The starting design is a nanobody (VHH) that has no well-defined position on its target, a methylated-DNA-[protein]-cysteine S-methyltransferase DNA binding domain-containing protein. Every structure and effect described here is a prediction, and none rests on a binding measurement.

Target sequence: MTDETRELIWRTVARIPPGQVATYGQVAREAGLGRRARMVGRALRSLPPGSDVPWHRVVNARGEISLPASGDSGQEQRRRLQAEGIVFSDGRIDLDRFRWQPSLDELLWGPPDP

Starting nanobody: QVQLVESGGGLVQAGDSLRLSCAASGLISSLFALGWFRQAPGREREFVASILVITGITYGTDSVKGRFAISRDNAKNTMYLQMNSLKPEDTAVYYCAARTISFTGELTDYWGQGTQVTVSS

Computed backbone of the complex, before any changes:
Amino acid sequence: MTDETRELIWRTVARIPPGQVATYGQVAREAGLGRRARMVGRALRSLPPGSDVPWHRVVNARGEISLPASGDSGQEQRRRLQAEGIVFSDGRIDLDRFRWQPSLDELLWGPPDP
Amino acid sequence: QVQLVESGGGLVQAGDSLRLSCAASGLISSLFALGWFRQAPGREREFVASILVITGITYGTDSVKGRFAISRDNAKNTMYLQMNSLKPEDTAVYYCAARTISFTGELTDYWGQGTQVTVSS
């Protein structure tokens, strides 16, 4: 993964507002990477210390925290999301309620969805 | 922070081909997409084609599909619009555009000055 791709993923994640979440697949599409959701996870694991990129707002397609436990990141992610008003029910976030919905004005640069 | 310079416009006959170029410079590491828009007299600016910087995925409006092709030089920050089978209806000022995403997540659009394409019958 190139430095350019990694930074584009980080910048895409930075668009997610507090109190909203996006899936790895959604971030990949919004970064212009098609279906390459694994690249999003790899980019987030490579964030430099002290980064303000809101990595905690990225969850899996089921609305679950899926970051590896190789740090304390799973507990920290939950804590940050709850501080922003995210509600977990049975370990899952209701994506119908909390999923990031970029504005239509931000999407005018392509053909309309089919 | 991003500068766009179009070139390649001109006067051609219906049925001819023309290639527009757009050179991007400045803070290009934040580029998300490059695109072409056009504006004919008395009409609103319309989307023509775009290309996503990382994947090279392209989009094109229906009226130019099969006739126009957008591409990007991977080694340079130059985008092209190959226009084939030109029609008088394609007469417009063509604008190069860039969309960036800042490190704080802000979207910004940049526009070139435009290049005139005139297609005579």
């Amino acid at each position: 993964m190139t430095d350019e791709t990694r930074e584009l993923i980080w910048r895409t994640v930075a668009r997610i507002p507090p109190g909203q979440v996006a899936t790895y697949g959604q971030v990949a599409r919004e970064a212009g990477l098609g279906r390459r959701a694994r690249m999003v996870g790899r980019a987030l694991r490579s964030l430099p210390p002290g980064s303000d990129v809101p990595w905690h707002r990225v969850v899996n397609a089921r609305g679950e925290i899926s970051l590896p436990a190789s740090g304390d990141s799973g507990q920290e992610q939950r804590r940050r999301l709850q501080a922003e008003g995210i509600v977990f029910s049975d370990g899952r976030i209701d994506l119908d309620r909390f999923r990031w919905q970029p504005s239509l004005d931000e999407l005018l640069w392509g053909p309309p969805d089919p | 922070q991003v500068q766009l310079v179009e070139s390649g416009g001109g006067l051609v006959q219906a049925g001819d081909s023309l290639r527009l170029s757009c050179a991007a410079s400045g803070l290009i590491s934040s580029l998300f997409a490059l695109g072409w828009f056009r504006q004919a007299p008395g009409r609103e600016r319309e989307f023509v084609a775009s290309i996503l910087v990382i994947t090279g995925i392209t989009y094109g409006t229906d009226s130019v599909k099969g006739r126009f092709a957008i591409s990007r030089d991977n080694a340079k920050n130059t985008m092209y619009l190959q226009m084939n089978s030109l029609k008088p209806e394609d007469t417009a000022v063509y604008y190069c555009a860039a969309r960036t995403i800042s490190f704080t997540g802000e979207l910004t659009d940049y526009w070139g000055q435009g290049t005139q394409v005139t297609v005579s019958s």

Residues are numbered sequentially along each chain, not by an antibody scheme. All changes are in the binder.

## Mutant 1: F32->S/R99->Y

With F32->S in CDR1 and R99->Y in CDR3, the nanobody ranks worse than the starting design. One change trades an aromatic ring for a small hydroxyl side chain, and the other removes a positive charge. Neither design can be placed reliably, so contacts offer no explanation. The starting design stays.

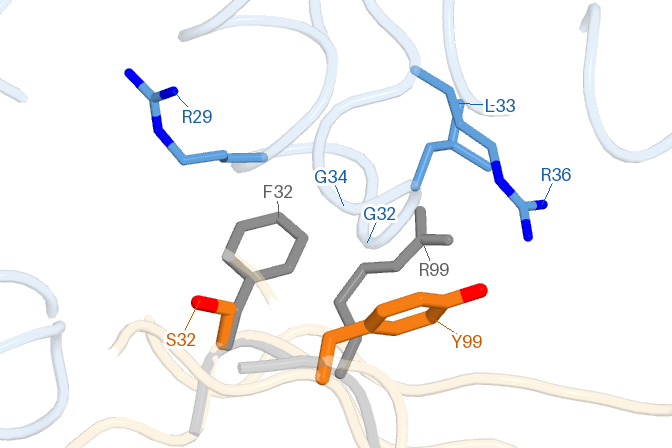
F32->S/R99->Y, with the old binder laid onto the new pose, showing old side chains in gray, new ones in orange and target R29, G32, L33, G34 and R36 in blue. Only one of the repeated predictions is pictured each time, with dashes for its possible hydrogen bonds; only those that persist from model to model count as bonds in the text.

## Mutant 2: F103->R/T104->S

The CDR3 pair F103->R/T104->S improves the modelled interface, and a definite pose emerges. Binder R103 forms a salt bridge with E7 on a target helix, although it also lies near the like charge of target R11. Binder S104 only grazes target A14. The charge pair may help orient the loop, but neither change is tested alone. Both are carried forward.

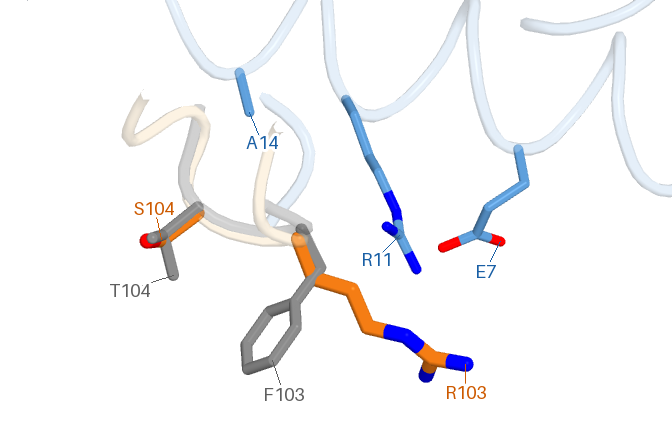
F103->R/T104->S beside target E7, R11 and A14.

## Mutant 3: F32->E/S102->D

Predicted affinity falls sharply with F32->E/S102->D. In the best design so far, F32 rests against target L8 and A31, while S102 in CDR3 brushes target R11. The mutant has no reliable pose. A carboxylate between nonpolar residues is a plausible cause, since burying a charge is costly, though the aspartate may contribute.

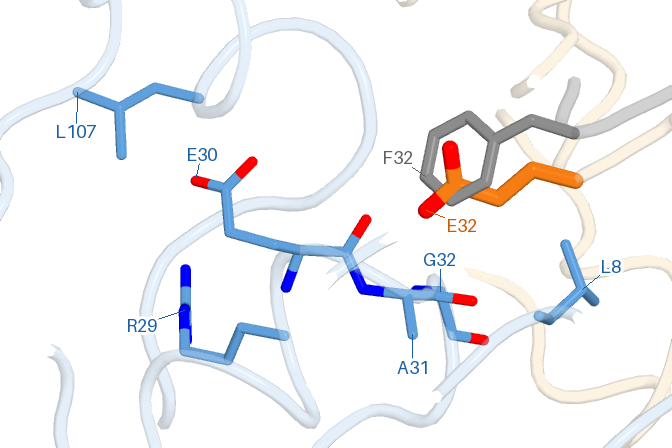
F32->E with target L8, E30, A31, G32 and L107.

## Mutant 4: A98->L/G105->Y

The CDR3 mutant A98->L/G105->Y ranks far worse. Binder A98 has only marginal contact with target W109, as does binder G105 with target R11, A14 and R15. Once both are enlarged, the pose becomes uncertain. Light contact need not mean spare room, and the loop may also depend on the backbone freedom of glycine.

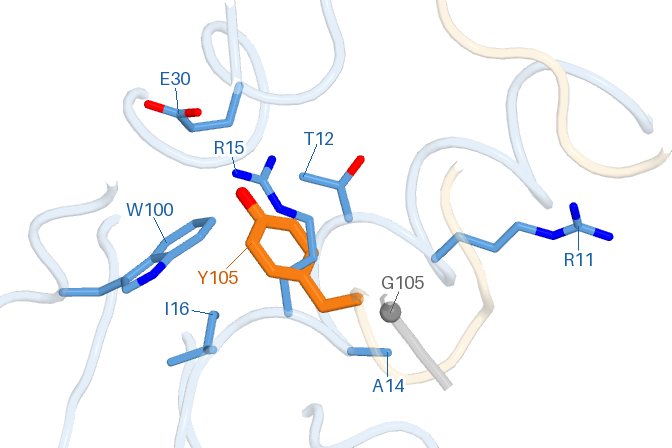
G105->Y, laid onto the earlier design's pose, near target R11, T12, A14 and R15.

## Mutant 5: F32->L

On its own, F32->L is expected to enhance affinity greatly. Leucine keeps the phenylalanine's contacts with target L8 and A31 and adds target L108, linking two helices and a loop. In CDR2, binder I54 also gains packing against target T5. A smaller, branched side chain probably fits this nonpolar junction more closely than a flat ring. This becomes the best design so far.

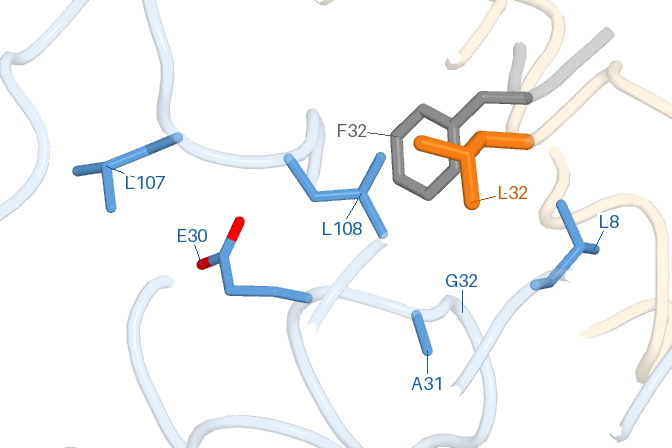
F32->L among target L8, A31, L107 and L108.

## Mutant 6: G35->K/L52->Y

The modelled interface deteriorates markedly with G35->K in CDR1 and L52->Y in CDR2. Where glycine hardly reaches target W109, lysine packs against it and hydrogen-bonds to its backbone. Tyrosine keeps the leucine's contact with target G32 but loses target L108.

The pose also shifts. Binder D109 and W111 now meet target W109, while binder A33 and F47 lose their packing on it and binder S50 its hydrogen bond. The new contacts apparently cannot repay the loss of the old arrangement, and both changes are dropped.

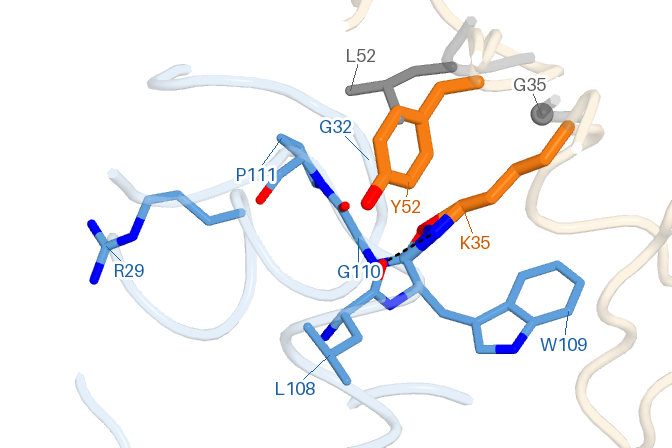
G35->K/L52->Y with target G32, L108, W109, G110 and P111.

## Mutant 7: R99->E

Reversing a CDR3 charge with R99->E is expected to hurt badly. Binder R99 hydrogen-bonds to the backbone of target D105, E106 and L107 and lies against E106 and W109 of the same stretch. With glutamate, no dependable pose remains. Arginine can donate hydrogen bonds to several carbonyl oxygens at once and a carboxylate cannot, which likely accounts for the loss.

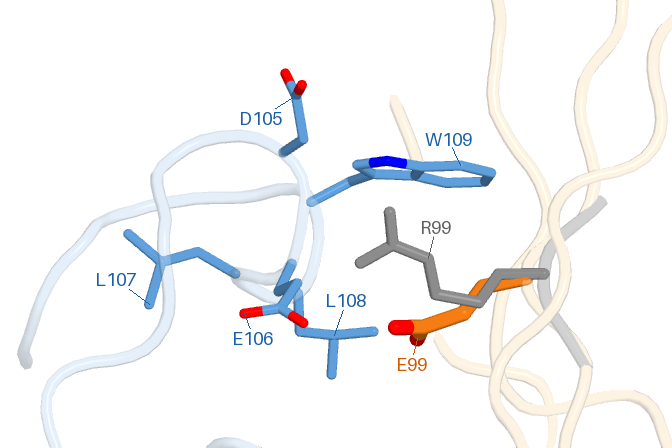
R99->E, laid onto the earlier design's pose, beside target D105 through W109.

## Mutant 8: L32->Y

L32->Y ranks far worse than the best design so far. Leucine sits among target L8, A31 and L108, whereas the tyrosine mutant cannot be placed with confidence. Phenylalanine already trails leucine here, and tyrosine presumably brings back the awkward ring while adding a hydroxyl to nonpolar surroundings.

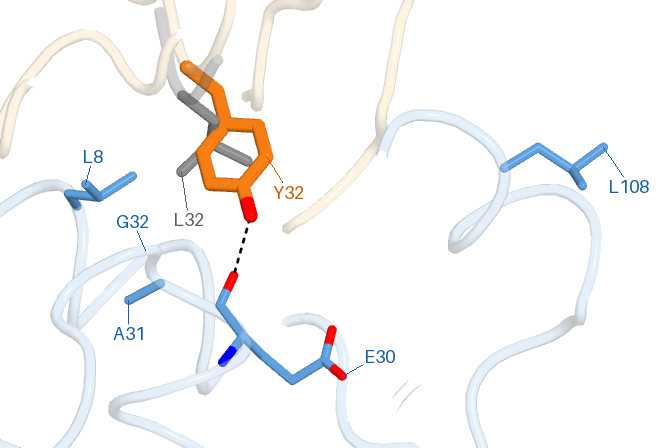
L32->Y among target L8, E30, A31 and L108.

## Mutant 9: S50->G

Predicted affinity falls steeply when S50->G removes a small CDR2 side chain. Serine both packs against target W109 and hydrogen-bonds to its backbone, while glycine makes no lasting contact. Binder Y59 picks up a hydrogen bond to that backbone, but this seems a poor substitute. Even a small polar residue can be an anchor, and S50 stays.

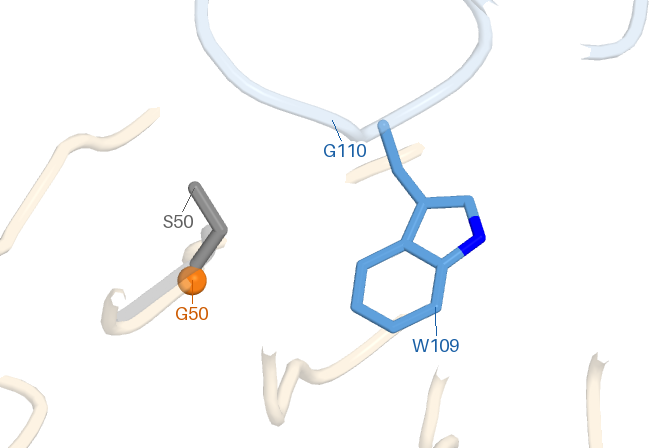
S50->G next to target W109 and G110.

## Mutant 10: I54->L/A97->H

Together, I54->L in CDR2 and A97->H in CDR3 are expected to reduce affinity greatly. Beforehand, binder I54 lies against target E4, T5 and L8, and binder A97 against target W109. Afterwards the pose is unresolved. Histidine may crowd the tryptophan, or the different branching of leucine may fit poorly, and this mutant cannot separate the two.

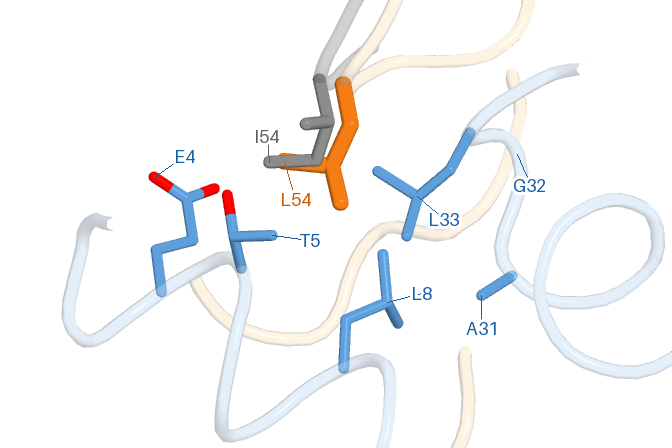
I54->L near target E4, T5, L8 and L33.

## Mutant 11: L31->I

Predicted affinity rises with L31->I in CDR1. Either side chain only skims target L8, so the differences lie elsewhere: binder A33 gains packing with target L108 and binder I101 with target T12, while binder I54 loses target E4. The effect looks indirect, perhaps because isoleucine, which branches close to the backbone, adjusts how the loop sits. The change is kept.

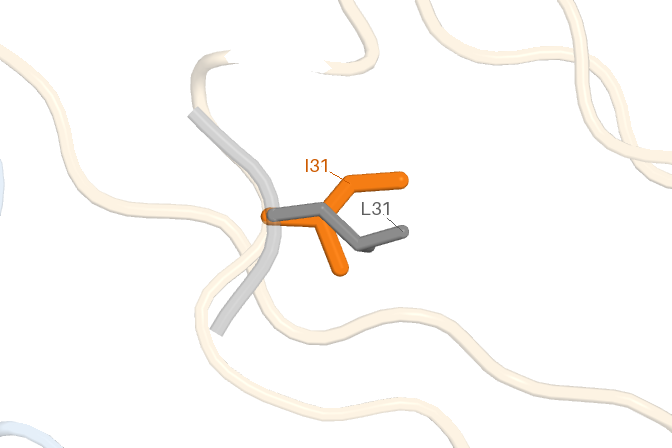
L31->I, with no target residue close enough to be drawn.

## Mutant 12: S30->L/S102->G

S30->L/S102->G makes the modelled interface deteriorate substantially. In CDR1, leucine turns the serine's faint contact with target L8 and R11 into packing against E7, L8 and R11. Binder position 102 still just brushes target R11. Elsewhere, binder F47 gains target G110, but binder A33 and L52 lose target L108, and binder R99 loses its hydrogen bond to target E106. Extra packing on the helix may come at the expense of the grip on the target loop.

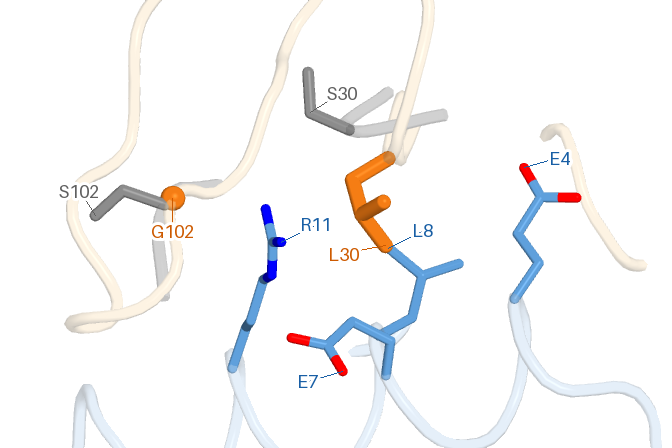
S30->L/S102->G with target E4, E7, L8 and R11.

## Mutant 13: S30->L

Taken alone, S30->L also ranks far worse, so it needs no help from the glycine to do harm. Leucine packs against target R11, binder F47 and I54 gain target G110 and E4 respectively, and binder I101 loses target T12. These contacts do not readily explain so large a drop. A small polar residue may simply suit this charged helix face better, and serine is retained.

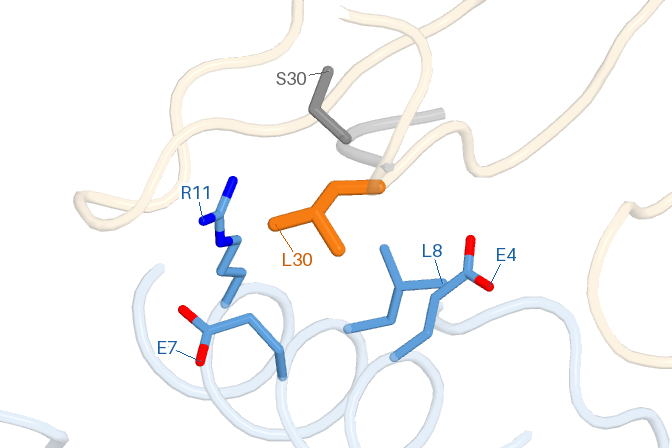
S30->L beside target E4, E7, L8 and R11.

## Mutant 14: G35->D

G35->D is expected to hurt severely. Binder G35 lies just within reach of target W109, and with aspartate the nanobody has no settled pose. Together with the earlier lysine mutant, this suggests that glycine leaves room for the tryptophan. Both replacements are charged, however, so size and charge cannot be told apart.

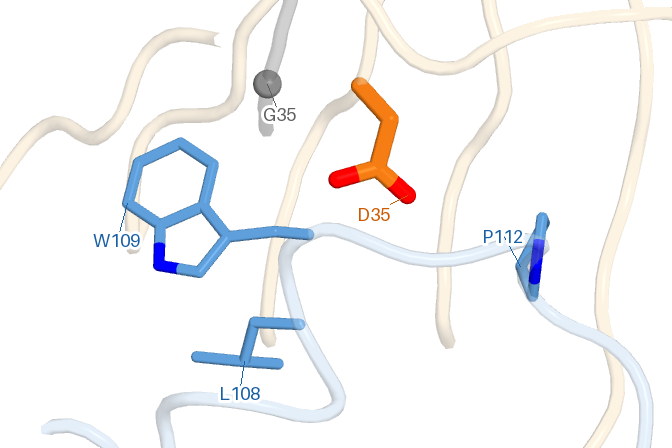
G35->D near target L108, W109 and P112.

## Mutant 15: I54->F

With I54->F, predicted affinity falls a long way. In the best design so far, isoleucine fits against target T5, L8 and L33, while the phenylalanine mutant has no trustworthy placement. Both residues are hydrophobic, so the bulk or shape of the ring is the likelier problem.

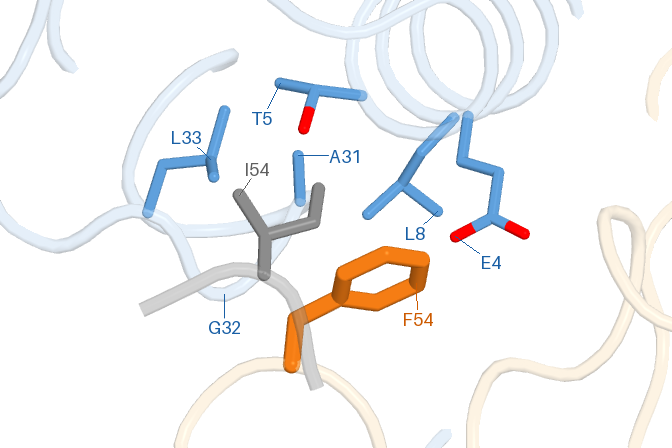
I54->F among target T5, L8, A31 and L33.

## Mutant 16: T55->L

The CDR2 change T55->L leaves predicted affinity about the same. Threonine hydrogen-bonds to the backbone of target G32 and packs against target L33 and R36. Leucine gives up the bond, keeps the packing and reaches target M39. Binder S30 gains a hydrogen bond to target R11 and binder F47 meets target G110, while binder L32 and A33 lose target L8 and L108 respectively. Gains and losses seem to cancel, and the best design so far is unchanged.

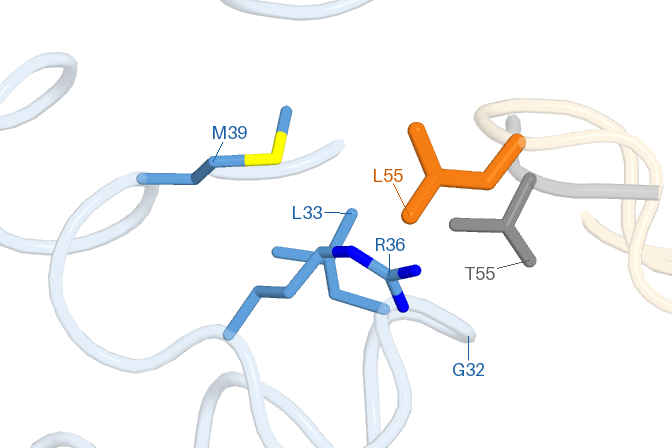
T55->L with target G32, L33, R36 and M39.

## Mutant 17: I101->L/L107->E

The CDR3 pair I101->L/L107->E ranks far worse. Binder I101 makes a backbone hydrogen bond to target R11 and packs along target R11, T12 and R15, while binder L107 rests on target R15 and E106. The mutant loses its clear pose. Glutamate could in principle pair with target R15, but it would sit near the acidic target E106 and offer less nonpolar surface. The altered branching at binder position 101 may also matter.

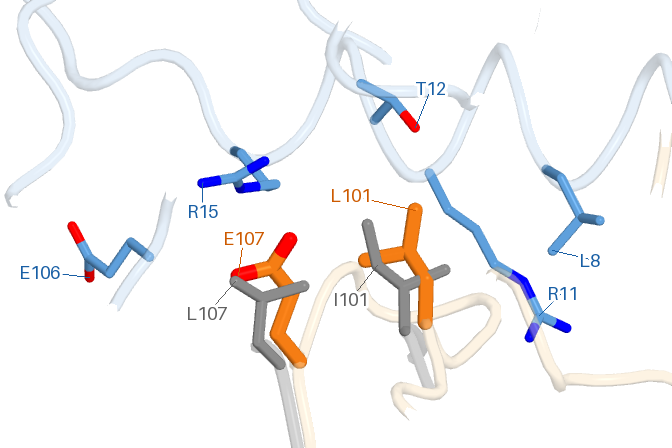
I101->L/L107->E, laid onto the earlier design's pose, near target R11, T12, R15 and E106.

## Mutant 18: L32->M

L32->M is expected to reduce affinity considerably. Methionine still contacts target A31 and L108 but no longer L8. Binder A33 and L52 also lose target L108, and binder I101 loses target T12. Hydrophobicity alone appears insufficient here: a flexible, unbranched chain probably fills the junction less well than the forked tip of leucine.

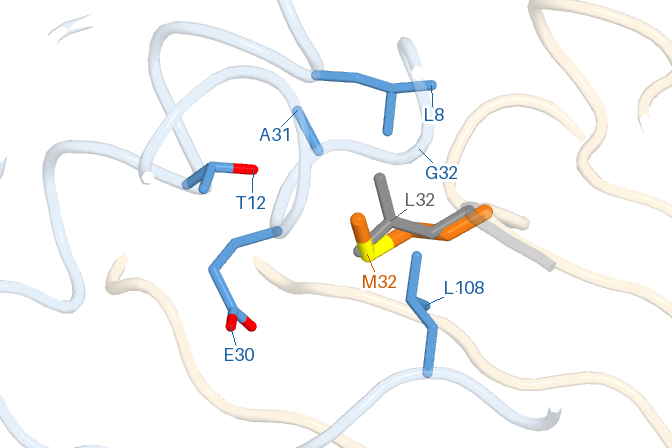
L32->M among target L8, T12, A31 and L108.

## Mutant 19: I54->P/T55->L

The modelled interface improves with I54->P/T55->L. Proline keeps the isoleucine's contacts with target T5, L8 and L33, and leucine again trades the hydrogen bond to target G32 for packing that extends to target M39. Binder S30 gains a hydrogen bond to target R11, and binder F47 and I57 gain target G110 and L33 respectively, though binder A33 loses target L108.

Because T55->L alone makes little difference on the same background, the gain points to proline, by itself or in concert with leucine. Its ring may hold CDR2 in a favorable shape. Both changes are kept.

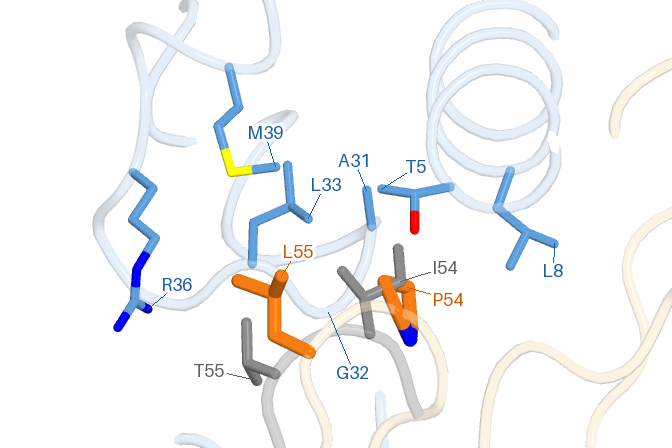
I54->P/T55->L with target T5, L8, G32, L33, R36 and M39.

## The resulting design

The best design overall is mutant 19, which carries L31->I/F32->L/I54->P/T55->L/F103->R/T104->S. It ranks far better than the start, and its interface is predicted with confidence.

Its sequence: QVQLVESGGGLVQAGDSLRLSCAASGLISSILALGWFRQAPGREREFVASILVPLGITYGTDSVKGRFAISRDNAKNTMYLQMNSLKPEDTAVYYCAARTISRSGELTDYWGQGTQVTVSS

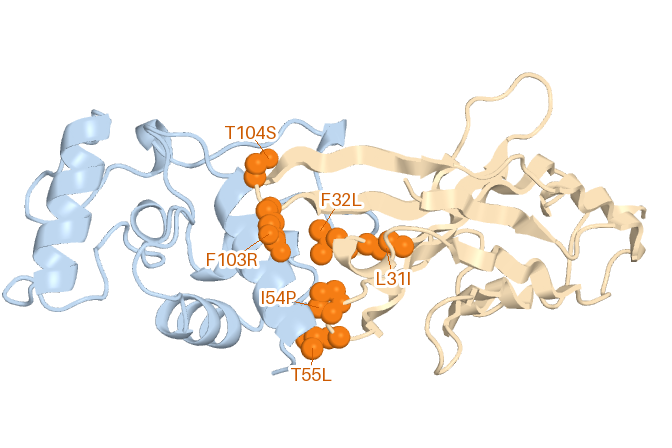
The whole complex, with the target in pale blue, the binder in pale orange and the side chains that differ from the start as orange spheres.

## What this target wants from a binder

The predictions favor a binder that cradles target W109. Binder A33, A97, D109 and the framework aromatics F37 and F47 pack around it, with glycine at position 35 apparently leaving space. Binder S50 and R99 hydrogen-bond to the backbone of this target stretch, and both seem to need side chains able to make those bonds.

At the nonpolar junction of target L8, A31 and L108, leucine is favored at binder position 32 over phenylalanine, tyrosine and methionine, with isoleucine beside it at 31. In CDR2, a compact proline at 54 paired with leucine at 55 covers the surface around target L33.

Along the target helix from E7 to R15, the favored binder has a small polar S30, aliphatic I101 and L107, and a positive R103, introduced together with S104, opposite target E7.

The predictions argue against aromatic rings at binder positions 32 and 54, charged side chains at 35, an acid at 99, leucine at 30 and glycine at 50. Added contacts are not expected to help when they disturb the hold on target L108 and W109.